# Side-chain preferences of a nanobody against a DUF3806 domain

The starting design is a 120-residue nanobody modelled against a DUF3806 domain-containing protein from Pseudomonadota, which it meets with both its CDR3 loop and its framework. All structures and binding effects described here are predicted by computation, not measured in a laboratory.

Target sequence: MQDLERLQTIIDSTQIPVTSTQELQSLGIVFGKVFVNETPDYDWWVIEDEYGKDACVRYKETTLLIFPQTMLSKRIEDGEHVDVPDFFQVLKQDLERVKNENYANA

Starting design: QVQLVESGGGMVQPGGSLRLSCAASGFTFSDYYMSWVRRAPGKGPEWVSTISSDGSDTDYADSVKGRFTISRDNAKNTLYLQMNSLKPEDTALYYCAKLVTKDPFLGAYWGQGTQVTVSS

Here is the predicted structure of the unmutated complex.
């Protein structure tokens, strides 16, 4: 949680369009690190093809992928205000719904 | 087990056309929003287009509007992307995505991808 507060501070200091997508994506990787540390069924993964490698987070052994660097940078570049702790909790809730739908026989 | 199998990629000259298909199984296809996303040389993942579960709503990235058309056939469990007026910058590995949310980067099941190469 302290890491999310530090991330929020950094984002707030760069609320105007940033000069480097790489910096925004690095902030997203930090967000992903917190998520993986707090959610035991999610781990880092690398999607790789002939065009390169991209980090992502994968749910168990499925093809369910999350791209934390793209999620955060896209919202900031679009001028959206991001409440990082709130966004993190909403994401956890949304992904818990997926687990219930995908594993529950309803 | 969600399965998404893309096909229809290939090599084409600028100005050409391709039609991509995605065969879906392991879920009720007609209940879910679907997207096309792509990974291009030197770029991270990029959203291309999204279609609603019944096909009534579509949306496109600015870079492809007017050139690409997303569609679906719920009776055949198949998603399509018609790509016209192709440009070299459309060169990418194209992935079909079953959306968990309306943002494919907040969690979506991805296929294996089909290669599109646009070069003279």
């Amino acid at each position: 949680m302290q890491d999310l507060e530090r991330l929020q501070t950094i984002i707030d200091s760069t609320q105007i369009p940033v000069t480097s997508t790489q910096e925004l994506q690095s902030l997203g990787i930090v967000f992903g690190k917190v998520f993986v540390n707090e959610t035991p069924d999610y781990d880092w993964w690398v999607i790789e093809d002939e065009y390169g490698k991209d980090a992502c987070v994968r749910y168990k052994e499925t093809t369910l992928l999350i791209f934390p660097q793209t999620m955060l940078s896209k919202r900031i570049e679009d001028g959206e205000h991001v409440d990082v702790p709130d966004f993190f909790q909403v994401l956890k809730q949304d992904l818990e719904r997926v687990k219930n739908e995908n594993y529950a026989n309803a | 087990q969600v399965q998404l199998v893309e096909s229809g990629g290939g090599m084409v000259q600028p100005g050409g056309s391709l039609r991509l298909s995605c065969a879906a199984s392991g879920f009720t296809f007609s209940d879910y929003y679907m997207s096309w996303v792509r990974r291009a040389p030197g770029k991270g993942p990029e959203w291309v287009s999204t279609i609603s579960s019944d096909g009534s709503d579509t949306d496109y990235a600015d870079s492809v509007k007017g050139r690409f058309t997303i569609s679906r056939d719920n009776a055949k469990n198949t998603l399509y992307l018609q790509m016209n007026s192709l440009k070299p910058e459309d060169t990418a590995l194209y992935y079909c995505a079953k959306l968990v949310t309306k943002d494919p980067f907040l969690g979506a099941y991805w296929g294996q991808g089909t290669q599109v190469t646009v070069s003279s």

Numbering is sequential along each chain and follows no antibody scheme. The binder's Phe105, Ala108 and Trp110 form backbone hydrogen bonds with target Phe67, Leu65 and Thr63, respectively. Binder Val100 and Leu106 rest against target helices, and Asp103 pairs with target Arg75. In the framework, Arg39 forms salt bridges with target Asp49 and Asp54, while Pro41 and Gln115 lie against target Tyr51. Each design below is compared with the best one so far, called the working design.

## 1. Positions 106, 107 and 108

If the binder is given the mutations leucine 106 to phenylalanine, glycine 107 to methionine and alanine 108 to phenylalanine, it is predicted to bind far worse. Leu106 originally sits against target Met71, Phe87 and Leu91, with Ala108 held close to target Leu65. The variant has no reliable pose, but the added bulk may crowd this stretch.

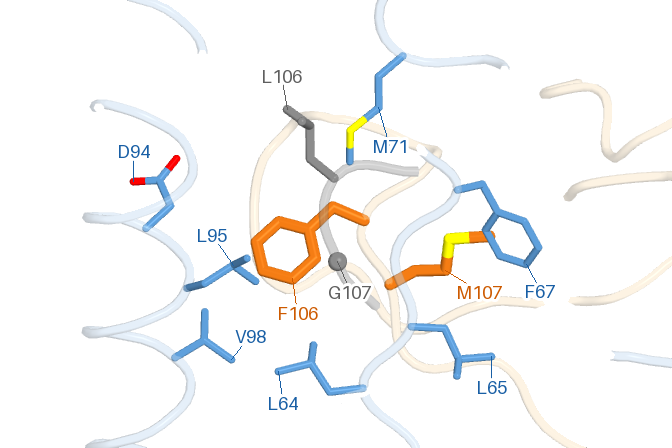
Leucine 106 to phenylalanine and glycine 107 to methionine near target Leu65, Met71 and Leu95, with old side chains gray, new ones orange and target residues blue. Dashes in these pictures mark polar contacts in a single prediction; a bond that most other predictions lack is treated as absent in the text.

## 2. Positions 32, 103 and 105

The variant combining tyrosine 32 to tryptophan, aspartate 103 to glycine and phenylalanine 105 to tyrosine shows much poorer predicted binding. No dependable complex emerges. Glycine cannot keep the salt bridge to target Arg75, and tyrosine adds a hydroxyl to the ring lying against target Phe67 and Thr70; either could contribute.

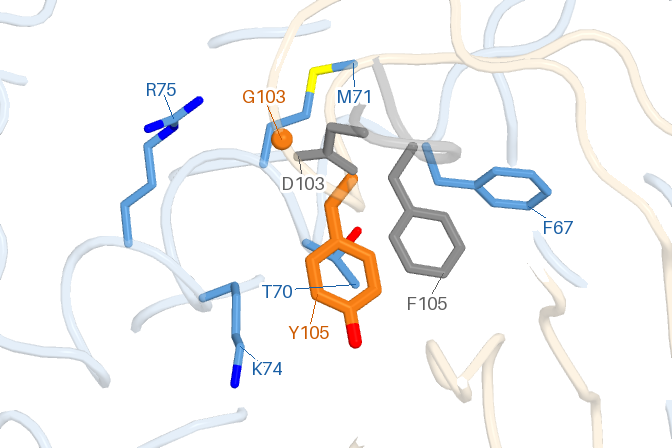
Phenylalanine 105 to tyrosine and aspartate 103 to glycine, with target Phe67, Thr70 and Arg75.

## 3. Positions 53, 101, 105 and 107

Under the mutations serine 53 to aspartate, threonine 101 to glycine, phenylalanine 105 to tyrosine and glycine 107 to isoleucine, interaction is expected to be strongly disfavoured. Ser53 has no lasting target contact, whereas Thr101 leans on target Asp94 and Gly107 grazes target residues 64 to 66. The variant cannot be placed reliably, leaving the cause open.

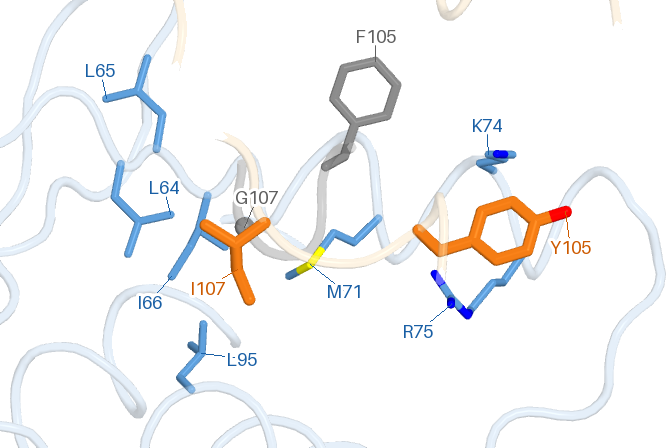
Phenylalanine 105 to tyrosine and glycine 107 to isoleucine, laid onto the earlier pose near target Leu65, Ile66 and Met71.

## 4. Positions 98, 103, 106 and 109

Mutating lysine 98 to isoleucine, aspartate 103 to lysine, leucine 106 to aspartate and tyrosine 109 to valine is predicted to give far stronger binding than the working design. All four mutations are carried forward.

The pose shifts and the charges change partners. Asp106 takes over the salt bridge to target Arg75, while Lys103 pairs with target Glu80 despite lying near that same arginine. Val109 keeps contact with target Leu64 but not Thr63, and position 98 still makes no steady contact. Some framework packing is lost, but binder Val2 now reaches target Tyr103, and Phe27 meets target Val98 and Asn102. The gain may reflect this rearrangement as a whole.

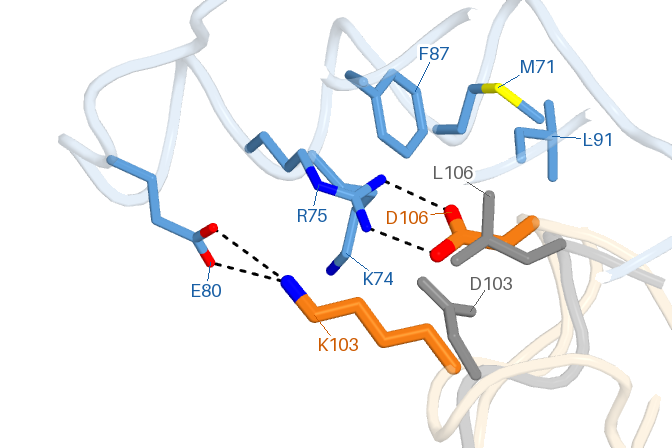
Leucine 106 to aspartate and aspartate 103 to lysine, with target Arg75, Glu80 and Phe87.

## 5. Positions 27, 100 and 105

If the binder receives phenylalanine 27 to tyrosine, valine 100 to threonine and phenylalanine 105 to tyrosine, it is expected to bind far worse. Each mutation adds a hydroxyl at a packing site, including the seat of Val100 against target Asp94, Leu95 and Val98. Burying unpaired polar groups is costly, which may explain why no clear pose remains.

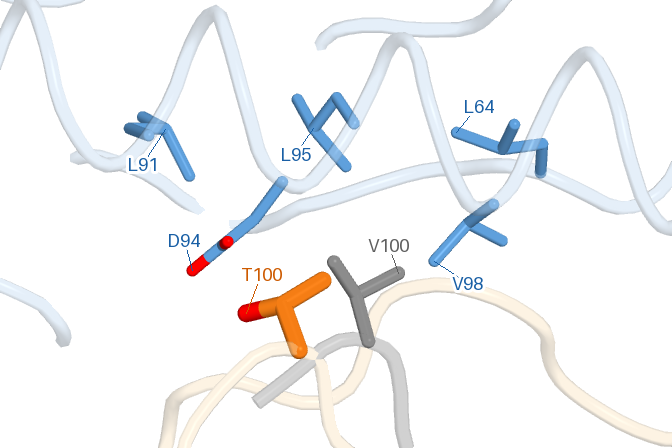
Valine 100 to threonine beside target Asp94, Leu95 and Val98.

## 6. Positions 28, 105 and 107

The variant with threonine 28 to serine, phenylalanine 105 to tryptophan and glycine 107 to tyrosine shows poorer computed binding. Ser28 loses threonine's hydrogen bonding to target Asn102. Trp105 gives up the backbone bond to target Phe67 and settles against target Lys74, Arg75 and Asp78, while Tyr107 meets target Phe67 instead. The larger rings appear to displace the loop.

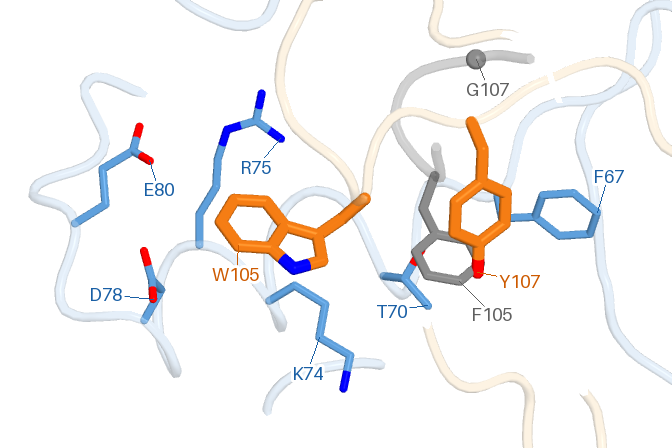
Phenylalanine 105 to tryptophan and glycine 107 to tyrosine near target Phe67, Lys74 and Arg75, with the old binder laid onto the new pose.

## 7. Position 100

Under the single mutation valine 100 to histidine, interaction is predicted to be heavily disfavoured. The binder no longer adopts a trustworthy pose. A larger, more polar ring probably fits poorly where valine meets the hydrophobic target residues Leu95 and Val98.

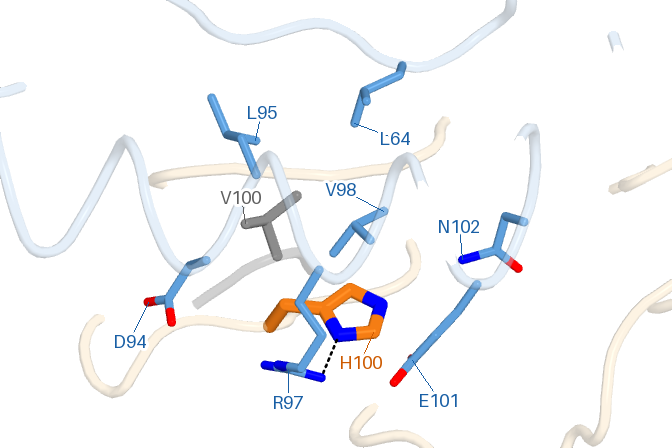
Valine 100 to histidine, with target Asp94, Leu95 and Val98.

## 8. Positions 27, 100, 103 and 106

Changing phenylalanine 27 to leucine, valine 100 to isoleucine, lysine 103 to arginine and aspartate 106 to glycine is expected to give much weaker binding than the working design. Glycine removes the carboxylate paired with target Arg75. The other mutations are fairly conservative, but without a reliable structure none can be ruled out.

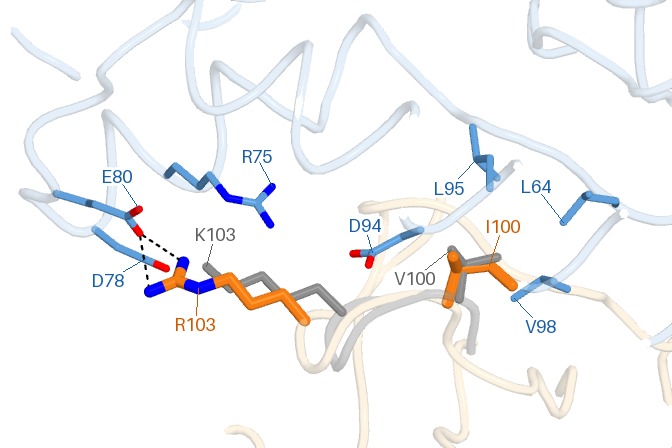
Valine 100 to isoleucine and lysine 103 to arginine, with target Arg75, Glu80, Leu95 and Val98.

## 9. Positions 101, 102, 103 and 106

Given threonine 101 to glycine, lysine 102 to threonine, lysine 103 to aspartate and aspartate 106 to glycine, the binder is predicted to bind far worse. The existing partners of target Glu80 and Arg75 are both replaced, and the placement becomes uncertain. Asp103 could pair with the arginine again, but the new glycines may leave CDR3 too flexible.

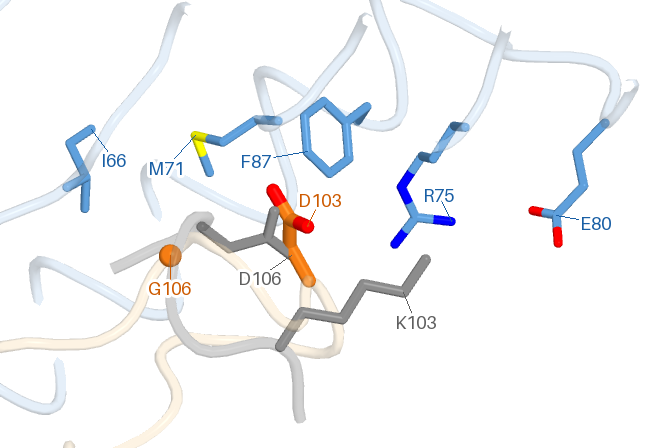
Aspartate 106 to glycine and lysine 103 to aspartate near target Arg75, Glu80 and Phe87.

## 10. Positions 103, 105 and 108

The variant carrying lysine 103 to aspartate, phenylalanine 105 to tyrosine and alanine 108 to glycine shows much poorer modelled binding. It removes the partner of target Glu80 and alters the residues whose backbones bond to target Phe67 and Leu65. No convincing pose is available to separate these effects.

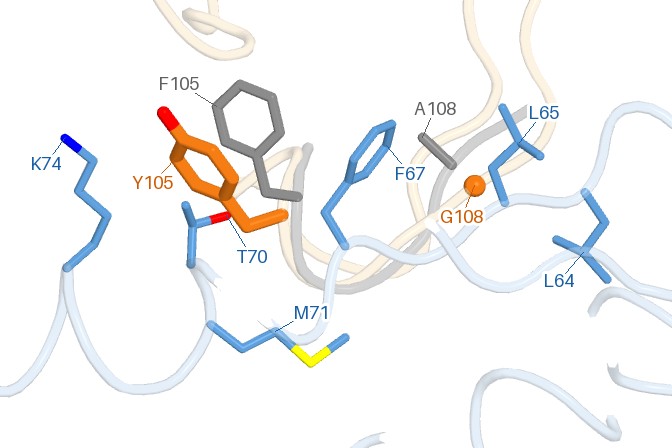
Phenylalanine 105 to tyrosine and alanine 108 to glycine beside target Leu65, Phe67 and Thr70.

## 11. Positions 106, 107 and 109

Under aspartate 106 to glycine, glycine 107 to alanine and valine 109 to tyrosine, interaction is expected to be strongly disfavoured. The complex is poorly defined. Since the starting design accommodates Tyr109, likelier causes are the lost salt bridge to target Arg75 or the added methyl near target Leu65 and Ile66.

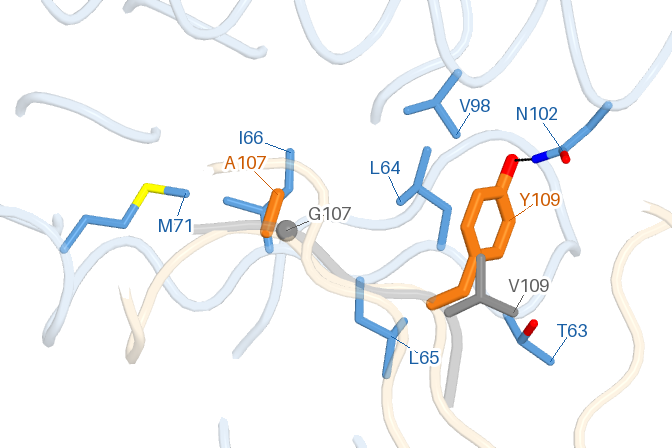
Valine 109 to tyrosine and glycine 107 to alanine along target Thr63, Leu64, Leu65 and Ile66.

## 12. Positions 27, 103 and 107

Mutating phenylalanine 27 to leucine, lysine 103 to tyrosine and glycine 107 to histidine is predicted to give far weaker binding than the working design. Tyrosine cannot form the salt bridge to target Glu80, and histidine may crowd target Leu65 and Ile66, although the pose is too uncertain to confirm this.

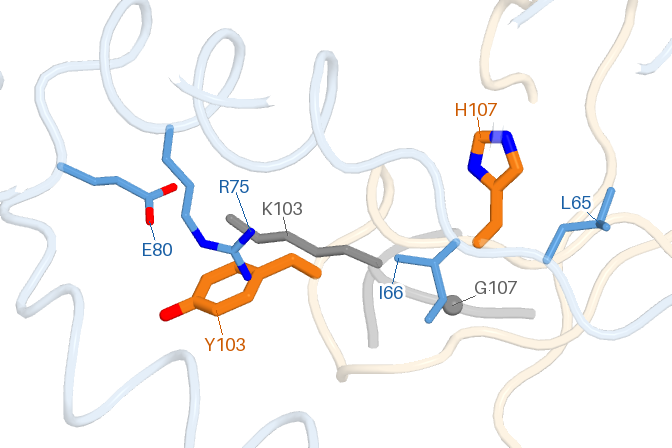
Lysine 103 to tyrosine and glycine 107 to histidine, laid onto the earlier pose near target Leu65, Ile66, Arg75 and Glu80.

## 13. Positions 27, 103 and 106

If the binder is given phenylalanine 27 to threonine, lysine 103 to aspartate and aspartate 106 to tyrosine, it is expected to bind better. This becomes the working design.

Asp103 regains its salt bridge to target Arg75, ending the close approach of like charges. Tyr106 lies against target Phe87 and Leu91 and hydrogen bonds to target Asp94 and the Leu91 backbone, apparently suiting a hydrophobic patch with a polar rim. Thr27 hydrogen bonds to target Asn102, though the binder's Thr28 backbone ceases to. The individual contributions cannot be separated.

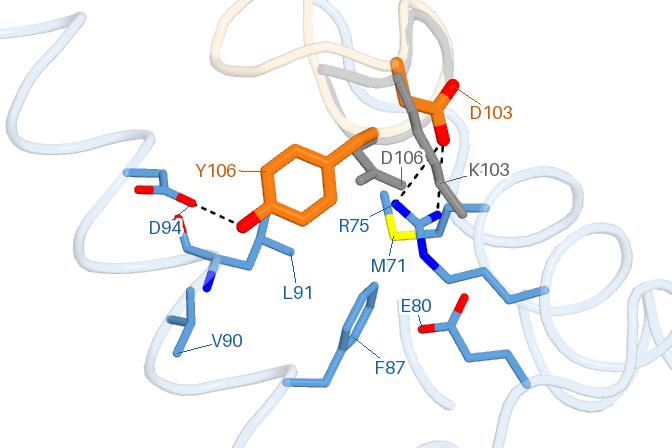
Aspartate 106 to tyrosine and lysine 103 to aspartate, with target Arg75, Phe87, Leu91 and Asp94.

## 14. Position 109

The valine 109 to aspartate variant shows better predicted binding and becomes the working design. Valine only packs against target Leu64 and Tyr103. Aspartate keeps those contacts and adds hydrogen bonds to the target's Thr63, Tyr103 and Leu64 backbone, so the gain probably comes from satisfying these donors. Binder Phe105 also reaches target Met71, while the backbone bond from Trp110 to target Thr63 appears less consistently.

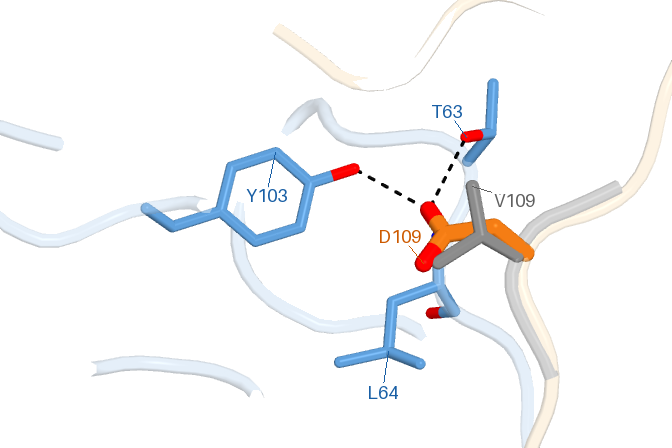
Valine 109 to aspartate among target Thr63, Leu64 and Tyr103.

## 15. Methionine at position 105

Under phenylalanine 105 to methionine, interaction is predicted to be strongly disfavoured. The ring rests on target Phe67, Thr70 and Met71, whereas methionine only brushes the surface and loses the backbone bond to Phe67. Binder Tyr106 also parts from target Asp94, suggesting that the ring positions its neighbour.

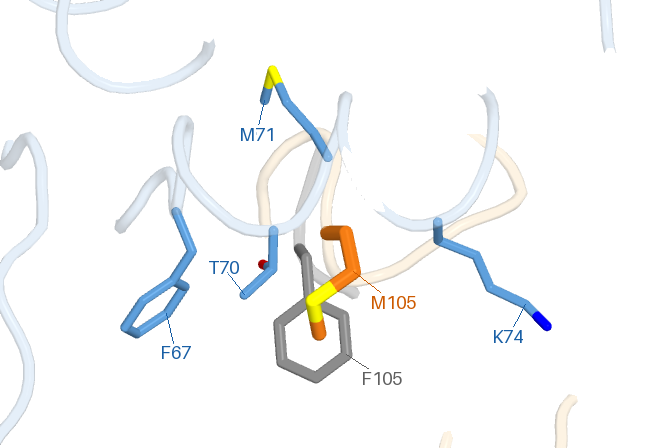
Phenylalanine 105 to methionine beside target Phe67, Thr70 and Met71.

## 16. Tyrosine at position 105

The phenylalanine 105 to tyrosine variant is expected to show far weaker binding than the working design. Tyrosine loses the packing and backbone bond at target Phe67 and merely grazes target Lys74. The site seems not to accommodate the hydroxyl, which may also have contributed to the outcomes of designs 2, 3, 5 and 10.

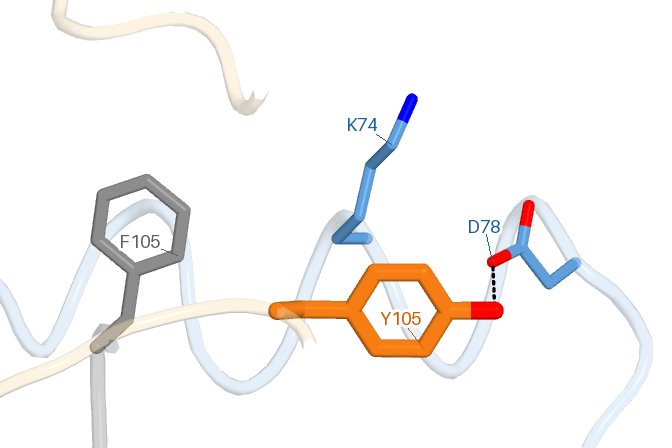
Phenylalanine 105 to tyrosine near target Lys74 and Asp78, with the old binder laid onto the new pose.

## What the predictions favour

Design 14 is the best overall, with a confidently modelled interface and far better predicted binding than the start. It carries phenylalanine 27 to threonine, lysine 98 to isoleucine, leucine 106 to tyrosine and tyrosine 109 to aspartate.

Final design: QVQLVESGGGMVQPGGSLRLSCAASGTTFSDYYMSWVRRAPGKGPEWVSTISSDGSDTDYADSVKGRFTISRDNAKNTLYLQMNSLKPEDTALYYCAILVTKDPFYGADWGQGTQVTVSS

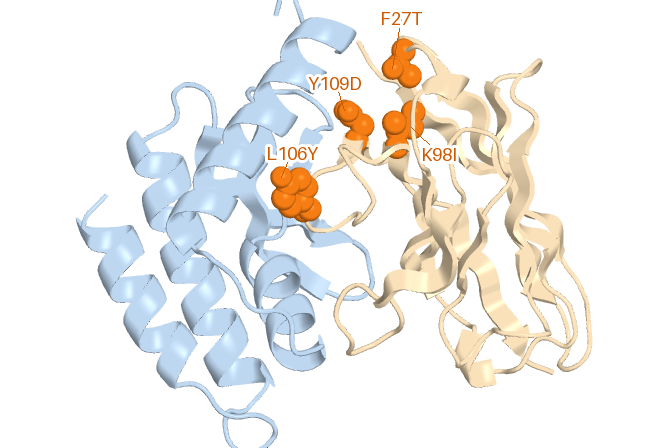
The final complex, with the target pale blue, the binder pale orange and side chains that differ from the start as orange spheres.

The predictions favour a binder whose CDR3 backbone pairs with target Leu65 and Phe67, while framework Arg39 engages target Asp49 and Asp54 and Trp110 packs beside the loop. Single mutations give the clearest preferences: a compact hydrophobic valine over histidine at 100, phenylalanine over methionine or tyrosine at 105, and a hydrogen-bond-accepting aspartate over valine at 109.

Evidence from combined mutations is less direct. It supports aspartate at 103 opposite target Arg75, tyrosine at 106 spanning target Phe87, Leu91 and Asp94, and a small polar residue at 27 facing target Asn102. It also argues against enlarging Gly107 or adding glycines to CDR3, since every design that does either is predicted to bind worse.